# Fitting an antibody Fv to a site that is both greasy and charged

This site on a bacterial 4a-hydroxytetrahydrobiopterin dehydratase posed a mixed chemical problem. A tryptophan and several aliphatic side chains lay beside a helix bearing both positive and negative charges. Burying nonpolar surface is generally favorable, but polar groups that lose their water need new partners.

Target sequence: MEAMGSDGNAKIREWTLEGGHLVRTEEFTDFRAAMLWVNRVANLAEQRNHHPDIDIRWNRVTLKLMTHETGGLTERDWSWIQAAETQLVIDDR

Starting Fv: VH: QVQLVQSGAEVKKPGSSVKVSCKASGGNFRYHTFSWVRQAPGQGLEWMGGIIRIFGVTNYAQKFQGRVTITADESSAYMELSSLRSEDTAVYYCATYDIESPTLALTYWGQGTLVTVSS VL: DIQMTQSPSTLSASVGDRVTITCRASQNIDDFLAWYQQKPGKAPNLLIYKASNLQTGVPSRFSGSGSGTEFTLTISSLQPDDLATYYCQQLGYRKTFGQGTKVEVK

Modelled complex:
């Protein structure tokens, strides 16, 4: 049971507001670790039919999330971040 | 328990402004949204706008853009409506939810504030 | 903006009846829909969130279903305490309410 799940989750405090987007940046040991995480991001985005912008710079990944249909932040973004809390856990970096 | 207590009823003249307050207690409201919803006599609910407390970001219904201003501090939200008309006579509710809660819907409601606009 | 259309506008039923209220969105809202109950003279009260999840403290005779554009609130066995107006609200965009359904108990 992962209800209270993993420490270091993608909680709201791990996201900053930048240009109307929720922004989260993670740095990994190497490119392979980064890409493994990116594929998990992709799976979540497909499951929820809600897709962040994903920027990959070697071992650094930046996610930018918003609700494009409104040009702002909505319950879709909060629901996504809540799901990320368990599905995008970073155990090792 | 989370409680929202709103300021008292007001009588206003056309063309003036009103500011309604909503005091939240019984919880941590850092990650809450605060919405304002009004209801004219005999009519349905109408969402006016809201604020995301932690970011200070507002979103307004198109109908009220330019006339409504929503603000918040640590435990209160405020709604100011300007250029009042008689059709703005309504009960104004504040309502909130925690963006970290799976319940992403207006969970807690204030008691309502009657604003009457008459000449 | 997304338009939310409820039907019926008014409904009269007897205690024990199964009551169904429908809410239709003008475009896909996935499952970002809530149902509220409002009794005369009181603030609305949340019943259902995310289309089908029962809010804590709400009697189990209430249930919600649907996704996309068509949603249903069901009261399996109407009670006198269910005299109220019911509203759907779409979430995930700018939040709009349906026009309401007034339920009268015979």
């Amino acid at each position: 049971m992962e209800a209270m799940g993993s420490d270091g989750n993608a909680k709201i405090r791990e996201w900053t507001l930048e240009g109307g987007h929720l922004v989260r940046t993670e740095e990994f040991t190497d490119f392979r670790a980064a890409m493994l995480w990116v594929n998990r991001v992709a799976n979540l985005a497909e499951q929820r039919n809600h897709h962040p912008d994903i920027d990959i710079r070697w071992n650094r990944v930046t996610l930018k999330l918003m609700t494009h249909e409104t040009g702002g932040l909505t319950e879709r973004d909060w629901s996504w971040i809540q799901a990320a809390e368990t599905q995008l856990v970073i155990d090792d970096r | 328990q989370v409680q929202l207590v709103q300021s008292g009823a007001e009588v206003k003249k056309p063309g003036s402004s009103v500011k309604v307050s909503c005091k939240a207690s019984g919880g941590n409201f850092r990650y809450h949204t605060f919405s304002w919803v009004r209801q004219a006599p005999g009519q349905g609910l109408e969402w006016m706008g809201g604020i995301i407390r932690i970011f200070g970001v507002t979103n307004y219904a198109q109908k009220f853009q330019g006339r409504v201003t929503i603000t918040a501090d640590e435990s209160s939200a405020y709604m100011e409506l300007s250029s009042l008309r008689s059709e703005d006579t309504a009960v104004y509710y504040c309502a909130t939810y925690d963006i970290e809660s799976p319940t992403l819907a207006l969970t807690y409601w204030g008691q309502g504030t009657l604003v009457t606009v008459s000449s | 903006d997304i338009q939310m259309t409820q039907s019926p506008s008014t409904l009269s039923a007897s205690v024990g009846d199964r009551v169904t209220i429908t809410c239709r969105a003008s475009q896909n809202i996935d499952d970002f829909l809530a149902w509220y109950q409002q009794k005369p003279g009181k603030a609305p009260n949340l019943l259902i969130y995310k289309a089908s999840n029962l809010q804590t403290g709400v009697p189990s005779r209430f249930s919600g279903s649907g996704s996309g554009t068509e949603f249903t609130l069901t009261i399996s066995s109407l009670q006198p305490d269910d005299l109220a107006t019911y509203y759907c609200q779409q979430l995930g965009y700018r939040k709009t309410f349906g026009q309401g359904t007034k339920v009268e108990v015979k």

All structures and binding effects here came from computation, not experiment. Numbering runs sequentially along each chain. Binder residues carry a VH or VL label, and unlabelled residues belong to the target.

In the starting model, VH Ile52, Phe55, Ile99 and Leu104 surrounded the target's Trp78. VH Tyr97 and VL Lys95 gave Glu75 polar partners, while VL Asp30 and VL Tyr93 did the same for Arg76.

## 1. VH Y31D + VH S101R + VL R94Y

This design was far inferior to the start by the score. In CDR-H1, VH Tyr31 had rested against Ile12, whereas the aspartate paired with Arg13 and contacted Trp78 in a shifted pose. VH Arg101 lost the serine's backbone hydrogen bond to Gln82, and VL Tyr94 found no lasting contact. The hydrogen bond from VH Tyr97 to Glu75 also disappeared. The new salt bridge apparently could not pay for the rearrangement, though no single mutation could be blamed.

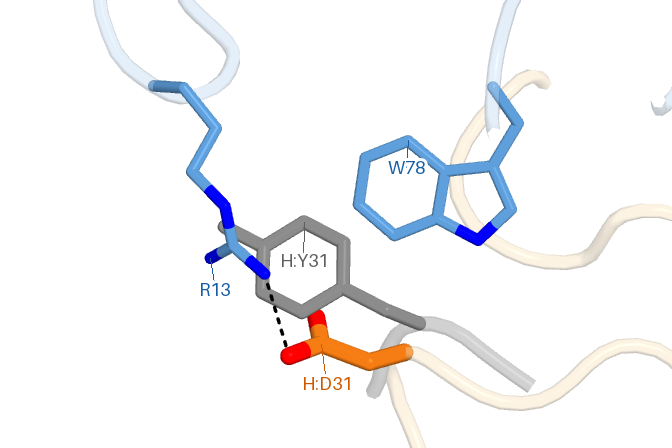
VH Y31D near Arg13 and Trp78, with the old binder laid onto the new pose, the old side chain gray, the new one orange and target residues blue. These views use one predicted model apiece and draw its polar contacts as dashes; only those that persist from model to model count as bonds in the text.

## 2. VH I99E + VL K95N

The score put this pair far below the start. VH Ile99 in CDR-H3 had contacted Ile12 and Trp78, and VL Lys95 in CDR-L3 had formed a salt bridge with Glu75. The variant could not be placed reliably. Plausibly, a carboxylate suited the nonpolar patch poorly, Glu75 missed its countercharge, or both.

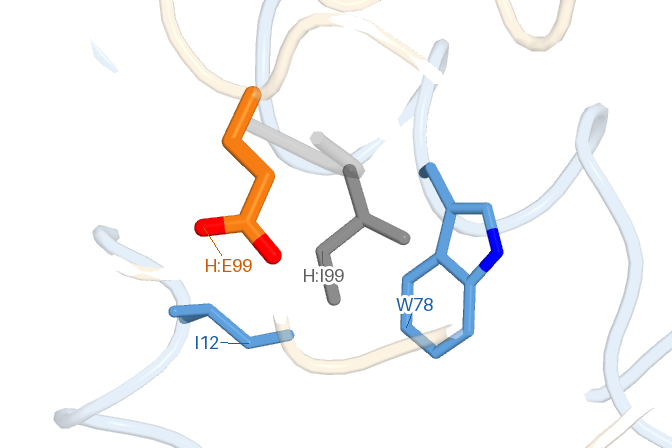
VH I99E beside Ile12 and Trp78, with the variant laid onto the earlier design's pose.

## 3. VL Q55H

VL Q55H left the score about level. Neither glutamine nor histidine at this CDR-L2 position made a persistent contact with the target, which probably explained the indifference. The starting Fv remained the best design so far.

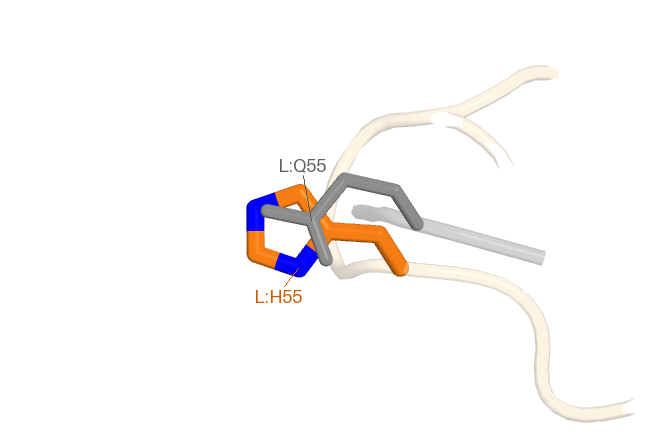
VL Q55H, with no target residue close enough to draw.

## 4. VH E100L + VL L91I

This pair was superior by the score and became the best design so far. In CDR-H3, VH Glu100 had lain against Ile12; the leucine lay against Arg13 and kept the backbone hydrogen bond to Gln82. VL Ile91 contacted Glu75 just as its predecessor had. Elsewhere, VH Arg53 reached Met4 and VH Ile54 reached Ala10 and Ile12, although VH Phe55 left Trp78.

Removing a charge beside nonpolar surface may have lowered the cost of burying the loop, but the two mutations were not tested separately.

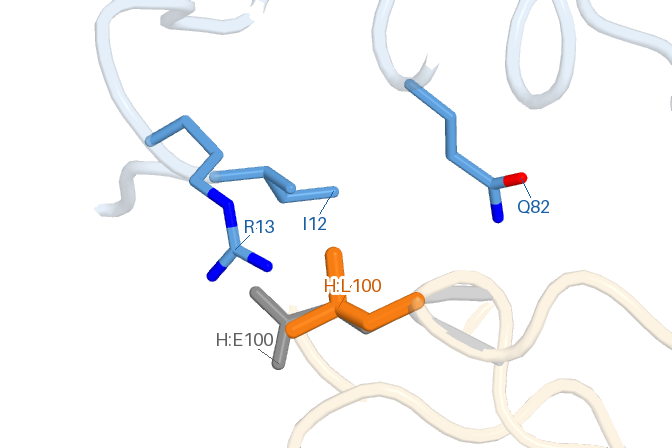
VH E100L with Ile12, Arg13 and Gln82, the old binder laid onto the new pose.

## 5. VL I29Y

By the score, VL I29Y was comparable to design 4, and it was not kept. The CDR-L1 isoleucine had only grazed Arg76, and the tyrosine made no lasting contact. VH Arg53 lost Met4, while VL Lys50 no longer sat near the like charge of Arg48. These changes were presumably minor or offsetting.

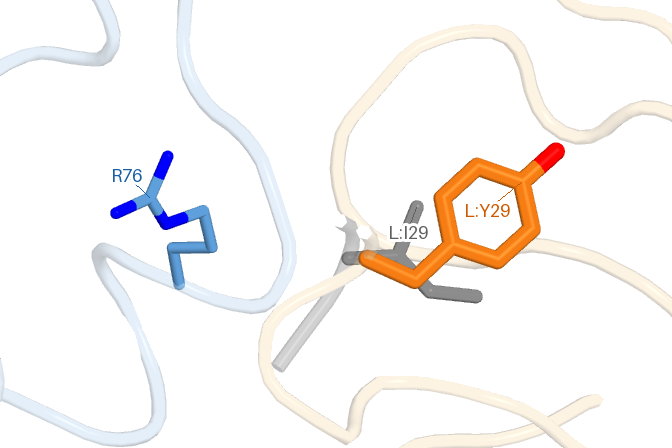
VL I29Y shown with the target's Arg76.

## 6. VH I52T + VL F32Y

The result was roughly a tie with design 4, which stayed in place. VH Ile52 in CDR-H2 had touched both Leu73 and Trp78, but the smaller threonine reached only Trp78. VL Tyr32 kept the phenylalanine's contacts with Glu75, Arg76 and Ser79 and added a hydrogen bond to Ser79. Other hydrogen bonds appeared nearby as some packing was lost. Since a hydrogen bond to the target usually replaces one to water, these additions may have been worth little overall.

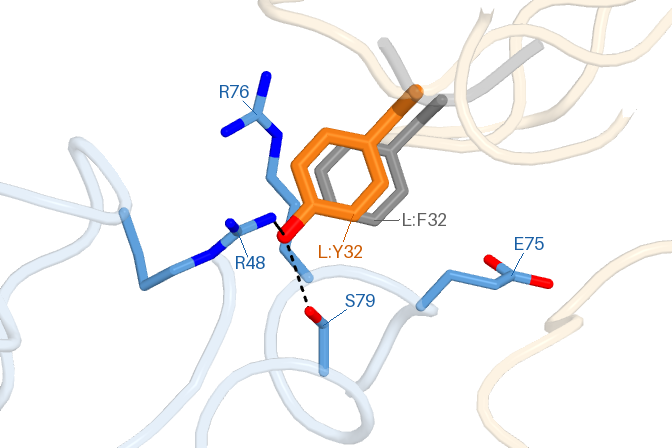
VL F32Y among Arg48, Glu75, Arg76 and Ser79.

## 7. VH T58R + VH P102Q + VL D30W

These three mutations proved far inferior to design 4 by the score. VL Asp30 in CDR-L1 had formed a salt bridge with Arg76; tryptophan could lie against that arginine but could not balance its charge. VH Arg58 gained a salt bridge to Glu2, and VH Gln102, like the proline, only brushed Gln82. VH Ile52 also lost Leu73. The missing charge pair was a likely cost, although removing proline could also have loosened CDR-H3.

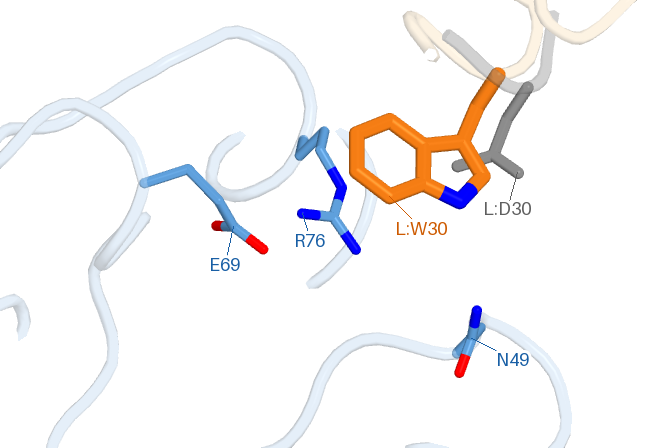
VL D30W with Asn49, Glu69 and Arg76.

## 8. VH Y31L + VH L104M

Against design 4, this combination was inferior by the score. VH Leu31 still touched Ile12, and VH Met104 kept the leucine's contacts with Glu75, Trp78 and Ser79 while adding Gln82. However, VH Ile52 lost Leu73. The contacts did not clearly explain the decline; perhaps the flexible methionine cost more to immobilize, or the aromatic ring had fitted Ile12 better.

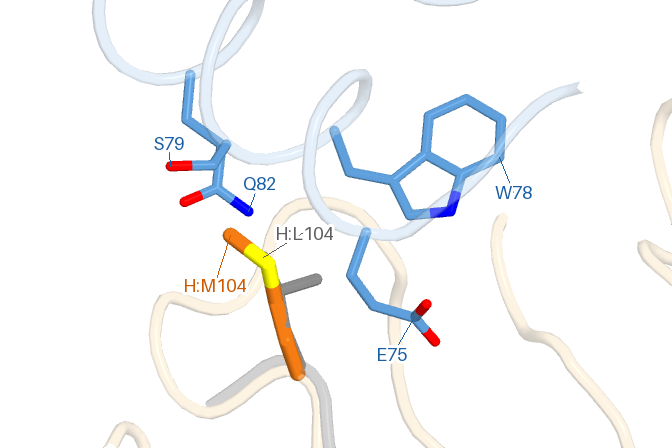
VH L104M beside Glu75, Trp78, Ser79 and Gln82.

## 9. VH Y31M + VH F55H

The score rated this design inferior to design 4. VH Met31 preserved the contact with Ile12. In CDR-H2, VH Phe55 had spanned Ala10, Ile12, Leu17 and Leu22, whereas histidine retained only Leu17. VH Ile54 and VH Ile99 both lost Ile12 as well. A smaller, more polar ring probably covered this aliphatic patch less well, though the loss of VH Tyr31 may have contributed.

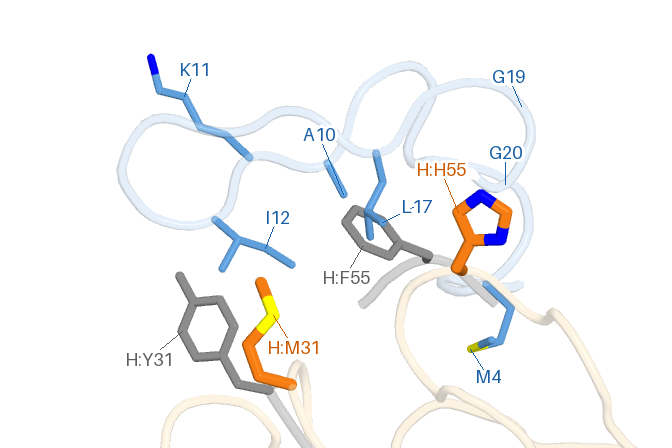
VH F55H + VH Y31M with target residues including Ala10, Ile12 and Leu17.

## 10. VH L100F + VL Y93R

This pair came out inferior to design 4 by the score. VH Phe100 touched more of the target than leucine had, adding Ile12 and Ile81 to Arg13. In CDR-L3, however, VL Tyr93 had lain across Thr67, Glu69, Thr70 and Arg76 and hydrogen-bonded to Arg76, and its replacement kept only Thr70. Trading that ring for a positive charge near Arg76 plausibly outweighed anything the phenylalanine offered.

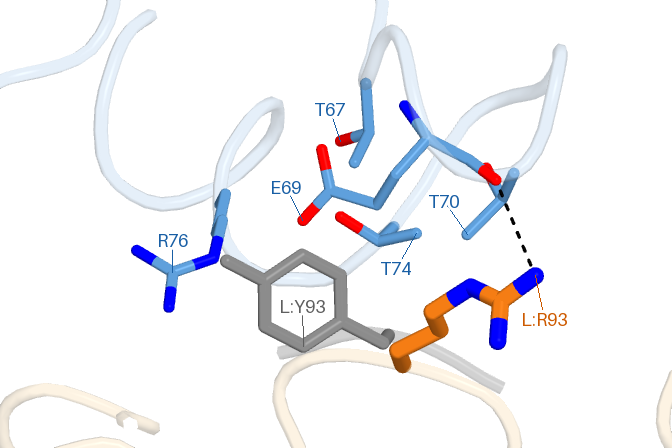
VL Y93R with Thr67, Glu69, Thr70, Thr74 and Arg76.

## 11. VH I99V

VH I99V scored about the same as design 4 and was not carried forward. Valine, one carbon smaller, kept Trp78 and the backbone hydrogen bond to Gln82 but no longer reached Ile12. Neighboring VH Leu100 picked up Ile12, which may have compensated for the trimming.

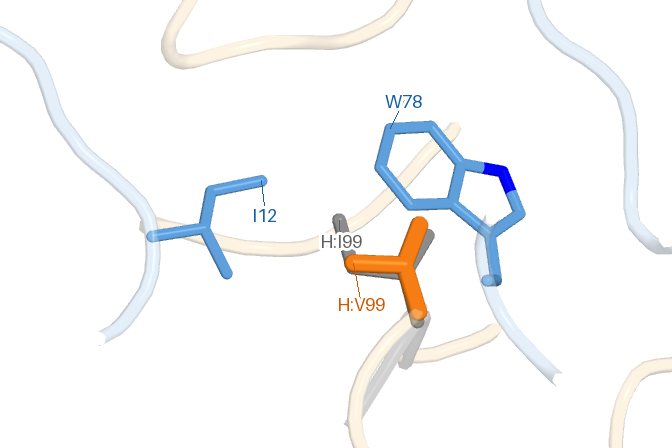
VH I99V next to Ile12 and Trp78.

## 12. VH L100P

This single mutation made the design far inferior to design 4 by the score. Proline kept a backbone hydrogen bond to Gln82 but lost the leucine's contact with Arg13. The pose shifted, taking VH Tyr31 off Ile12 and VH Ile52 off Leu73 and Trp78. Proline restricts backbone geometry, so a reshaped CDR-H3 was a reasonable explanation for such widespread changes.

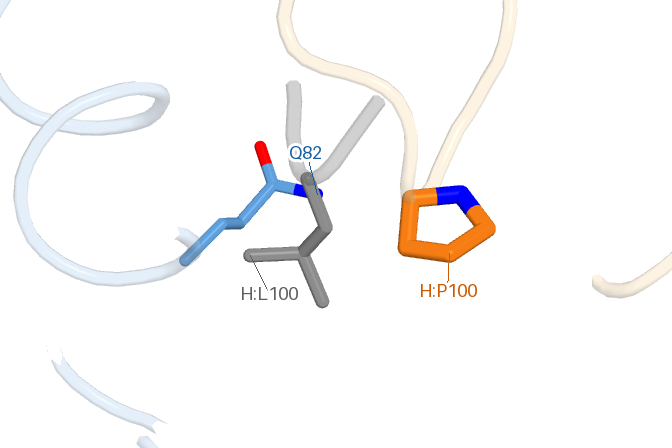
VH L100P near Gln82, with the old binder laid onto the new pose.

## 13. VH G56L + VL I29Y + VL R94G

Superior to design 4 by the score, this became the best design so far, with all three mutations retained. Each lay at the fringe of the interface. VH Gly56 had skimmed Ser6, and the leucine skimmed Met4; VL Tyr29 only grazed Arg76; and VL Gly94 gave up the arginine's faint contact with Thr70. Closer to the center, VH Tyr97 gained packing against Trp78.

VL I29Y had been neutral alone, which pointed toward the other two mutations or the combination. Their direct contacts did not explain the gain.

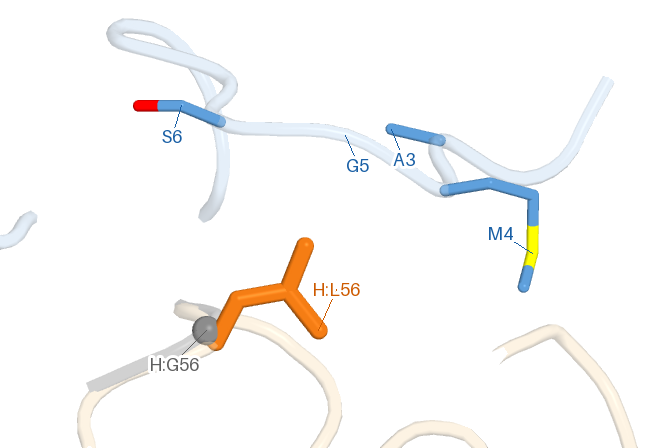
VH G56L beside Ala3, Met4, Gly5 and Ser6.

## 14. VH T33V

VH T33V was superior to design 13 by the score and gave the new best design so far. Threonine and valine have similar shapes, and both made only marginal contact with Trp78 from CDR-H1. Meanwhile, VH Leu56 settled against Met4. Replacing a hydroxyl with a methyl near the tryptophan may have eased burial, although the position's own contacts showed no clear difference.

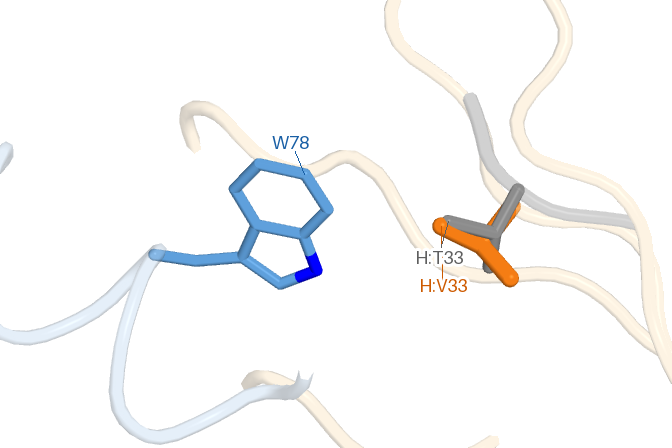
VH T33V shown with the target's Trp78.

## 15. VH F55L + VH Y97R

By the score, this design was far inferior to design 14. VH Phe55 had covered the aliphatic patch, and VH Tyr97 in CDR-H3 had both packed against and hydrogen-bonded to Glu75 and Trp78. No dependable pose emerged, so the new contacts were unknown. Arginine might seem a natural partner for Glu75, but losing two well-placed aromatic rings probably removed too much fitted surface.

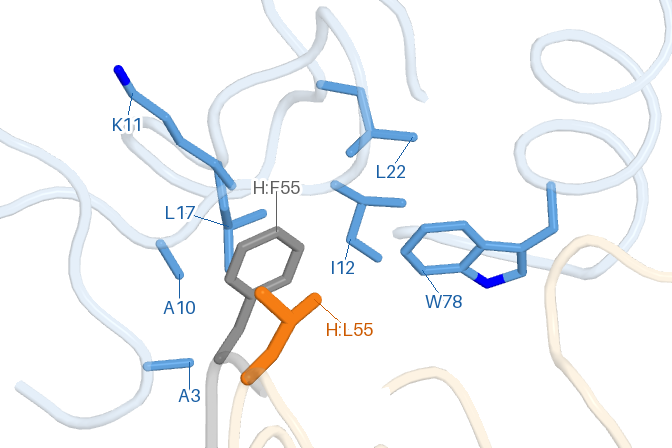
VH F55L with target residues including Ala10, Ile12, Leu17, Leu22 and Trp78.

## 16. VH I52R + VH I54V + VL Y93H

This trio also fell far below design 14 on the score. VH Ile52 had contacted Leu73 and Trp78, VH Ile54 had lain along Ala10, Lys11 and Ile12, and VL Tyr93 had engaged Glu69 and Arg76. The variant's placement was too uncertain to interpret. Threonine had been tolerated at VH position 52 in design 6, so arginine's length and charge were plausible problems, but the other two mutations could not be cleared.

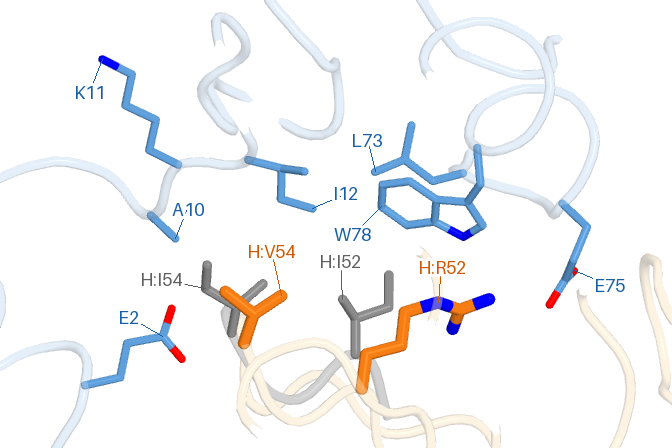
VH I54V + VH I52R with target residues including Ala10, Ile12, Leu73 and Trp78.

## 17. VH F55G + VH L56W

The score placed this pair as inferior to design 14. Without its ring, VH position 55 only brushed Ala10 and Leu17 and lost Ile12 and Leu22. VH Trp56 gave up the leucine's contact with Met4 and found no stable substitute. Moving the aromatic bulk one position along apparently left the patch uncovered.

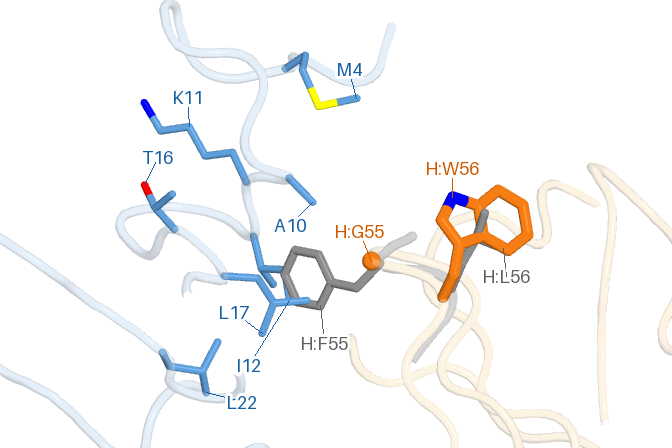
VH F55G + VH L56W with target residues including Met4, Ala10, Ile12, Leu17 and Leu22.

## What the predictions favored

Design 14 was the best overall, far superior to the start by the score and with a confidently predicted interface. It carried VH T33V + G56L + E100L and VL I29Y + L91I + R94G.

Final Fv: VH: QVQLVQSGAEVKKPGSSVKVSCKASGGNFRYHVFSWVRQAPGQGLEWMGGIIRIFLVTNYAQKFQGRVTITADESSAYMELSSLRSEDTAVYYCATYDILSPTLALTYWGQGTLVTVSS VL: DIQMTQSPSTLSASVGDRVTITCRASQNYDDFLAWYQQKPGKAPNLLIYKASNLQTGVPSRFSGSGSGTEFTLTISSLQPDDLATYYCQQIGYGKTFGQGTKVEVK

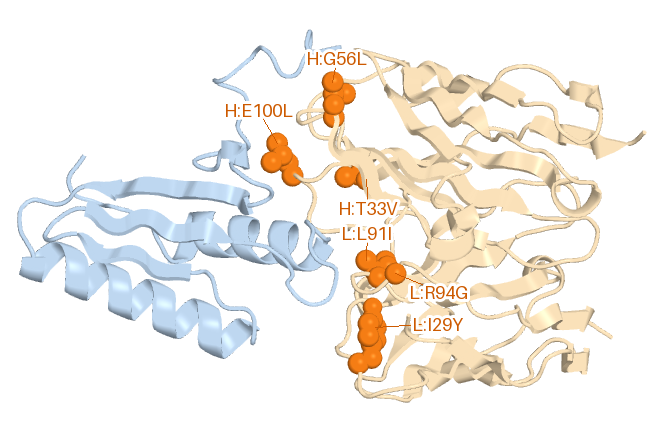
The whole final complex, with the target pale blue, the binder pale orange and side chains that differ from the start as orange spheres.

The predictions favored nonpolar cover for the target's greasy surface. VH Ile52, Ile99 and Leu104 gathered around the target's Trp78, VH Tyr31 and VH Ile54 met Ile12, and VH Phe55 extended to Leu17 and Leu22. Modest trimming was tolerated at VH position 99 and, alongside another mutation, at VH position 52.

On the charged helix, the favored designs kept VL Lys95 and VH Tyr97 for Glu75, VL Asp30 and VL Tyr93 for Arg76, an aromatic ring at VL position 32, and CDR-H3 backbone hydrogen bonds to Gln82.

Gains in predicted binding came with aliphatic residues around this core, at VH positions 33, 56 and 100, although only VH T33V was isolated. The predictions argued against proline at VH position 100 and, on the evidence of combined mutations, against putting charges into the nonpolar cluster, breaking either salt bridge, or giving up the aromatic side chains that already lay on the target.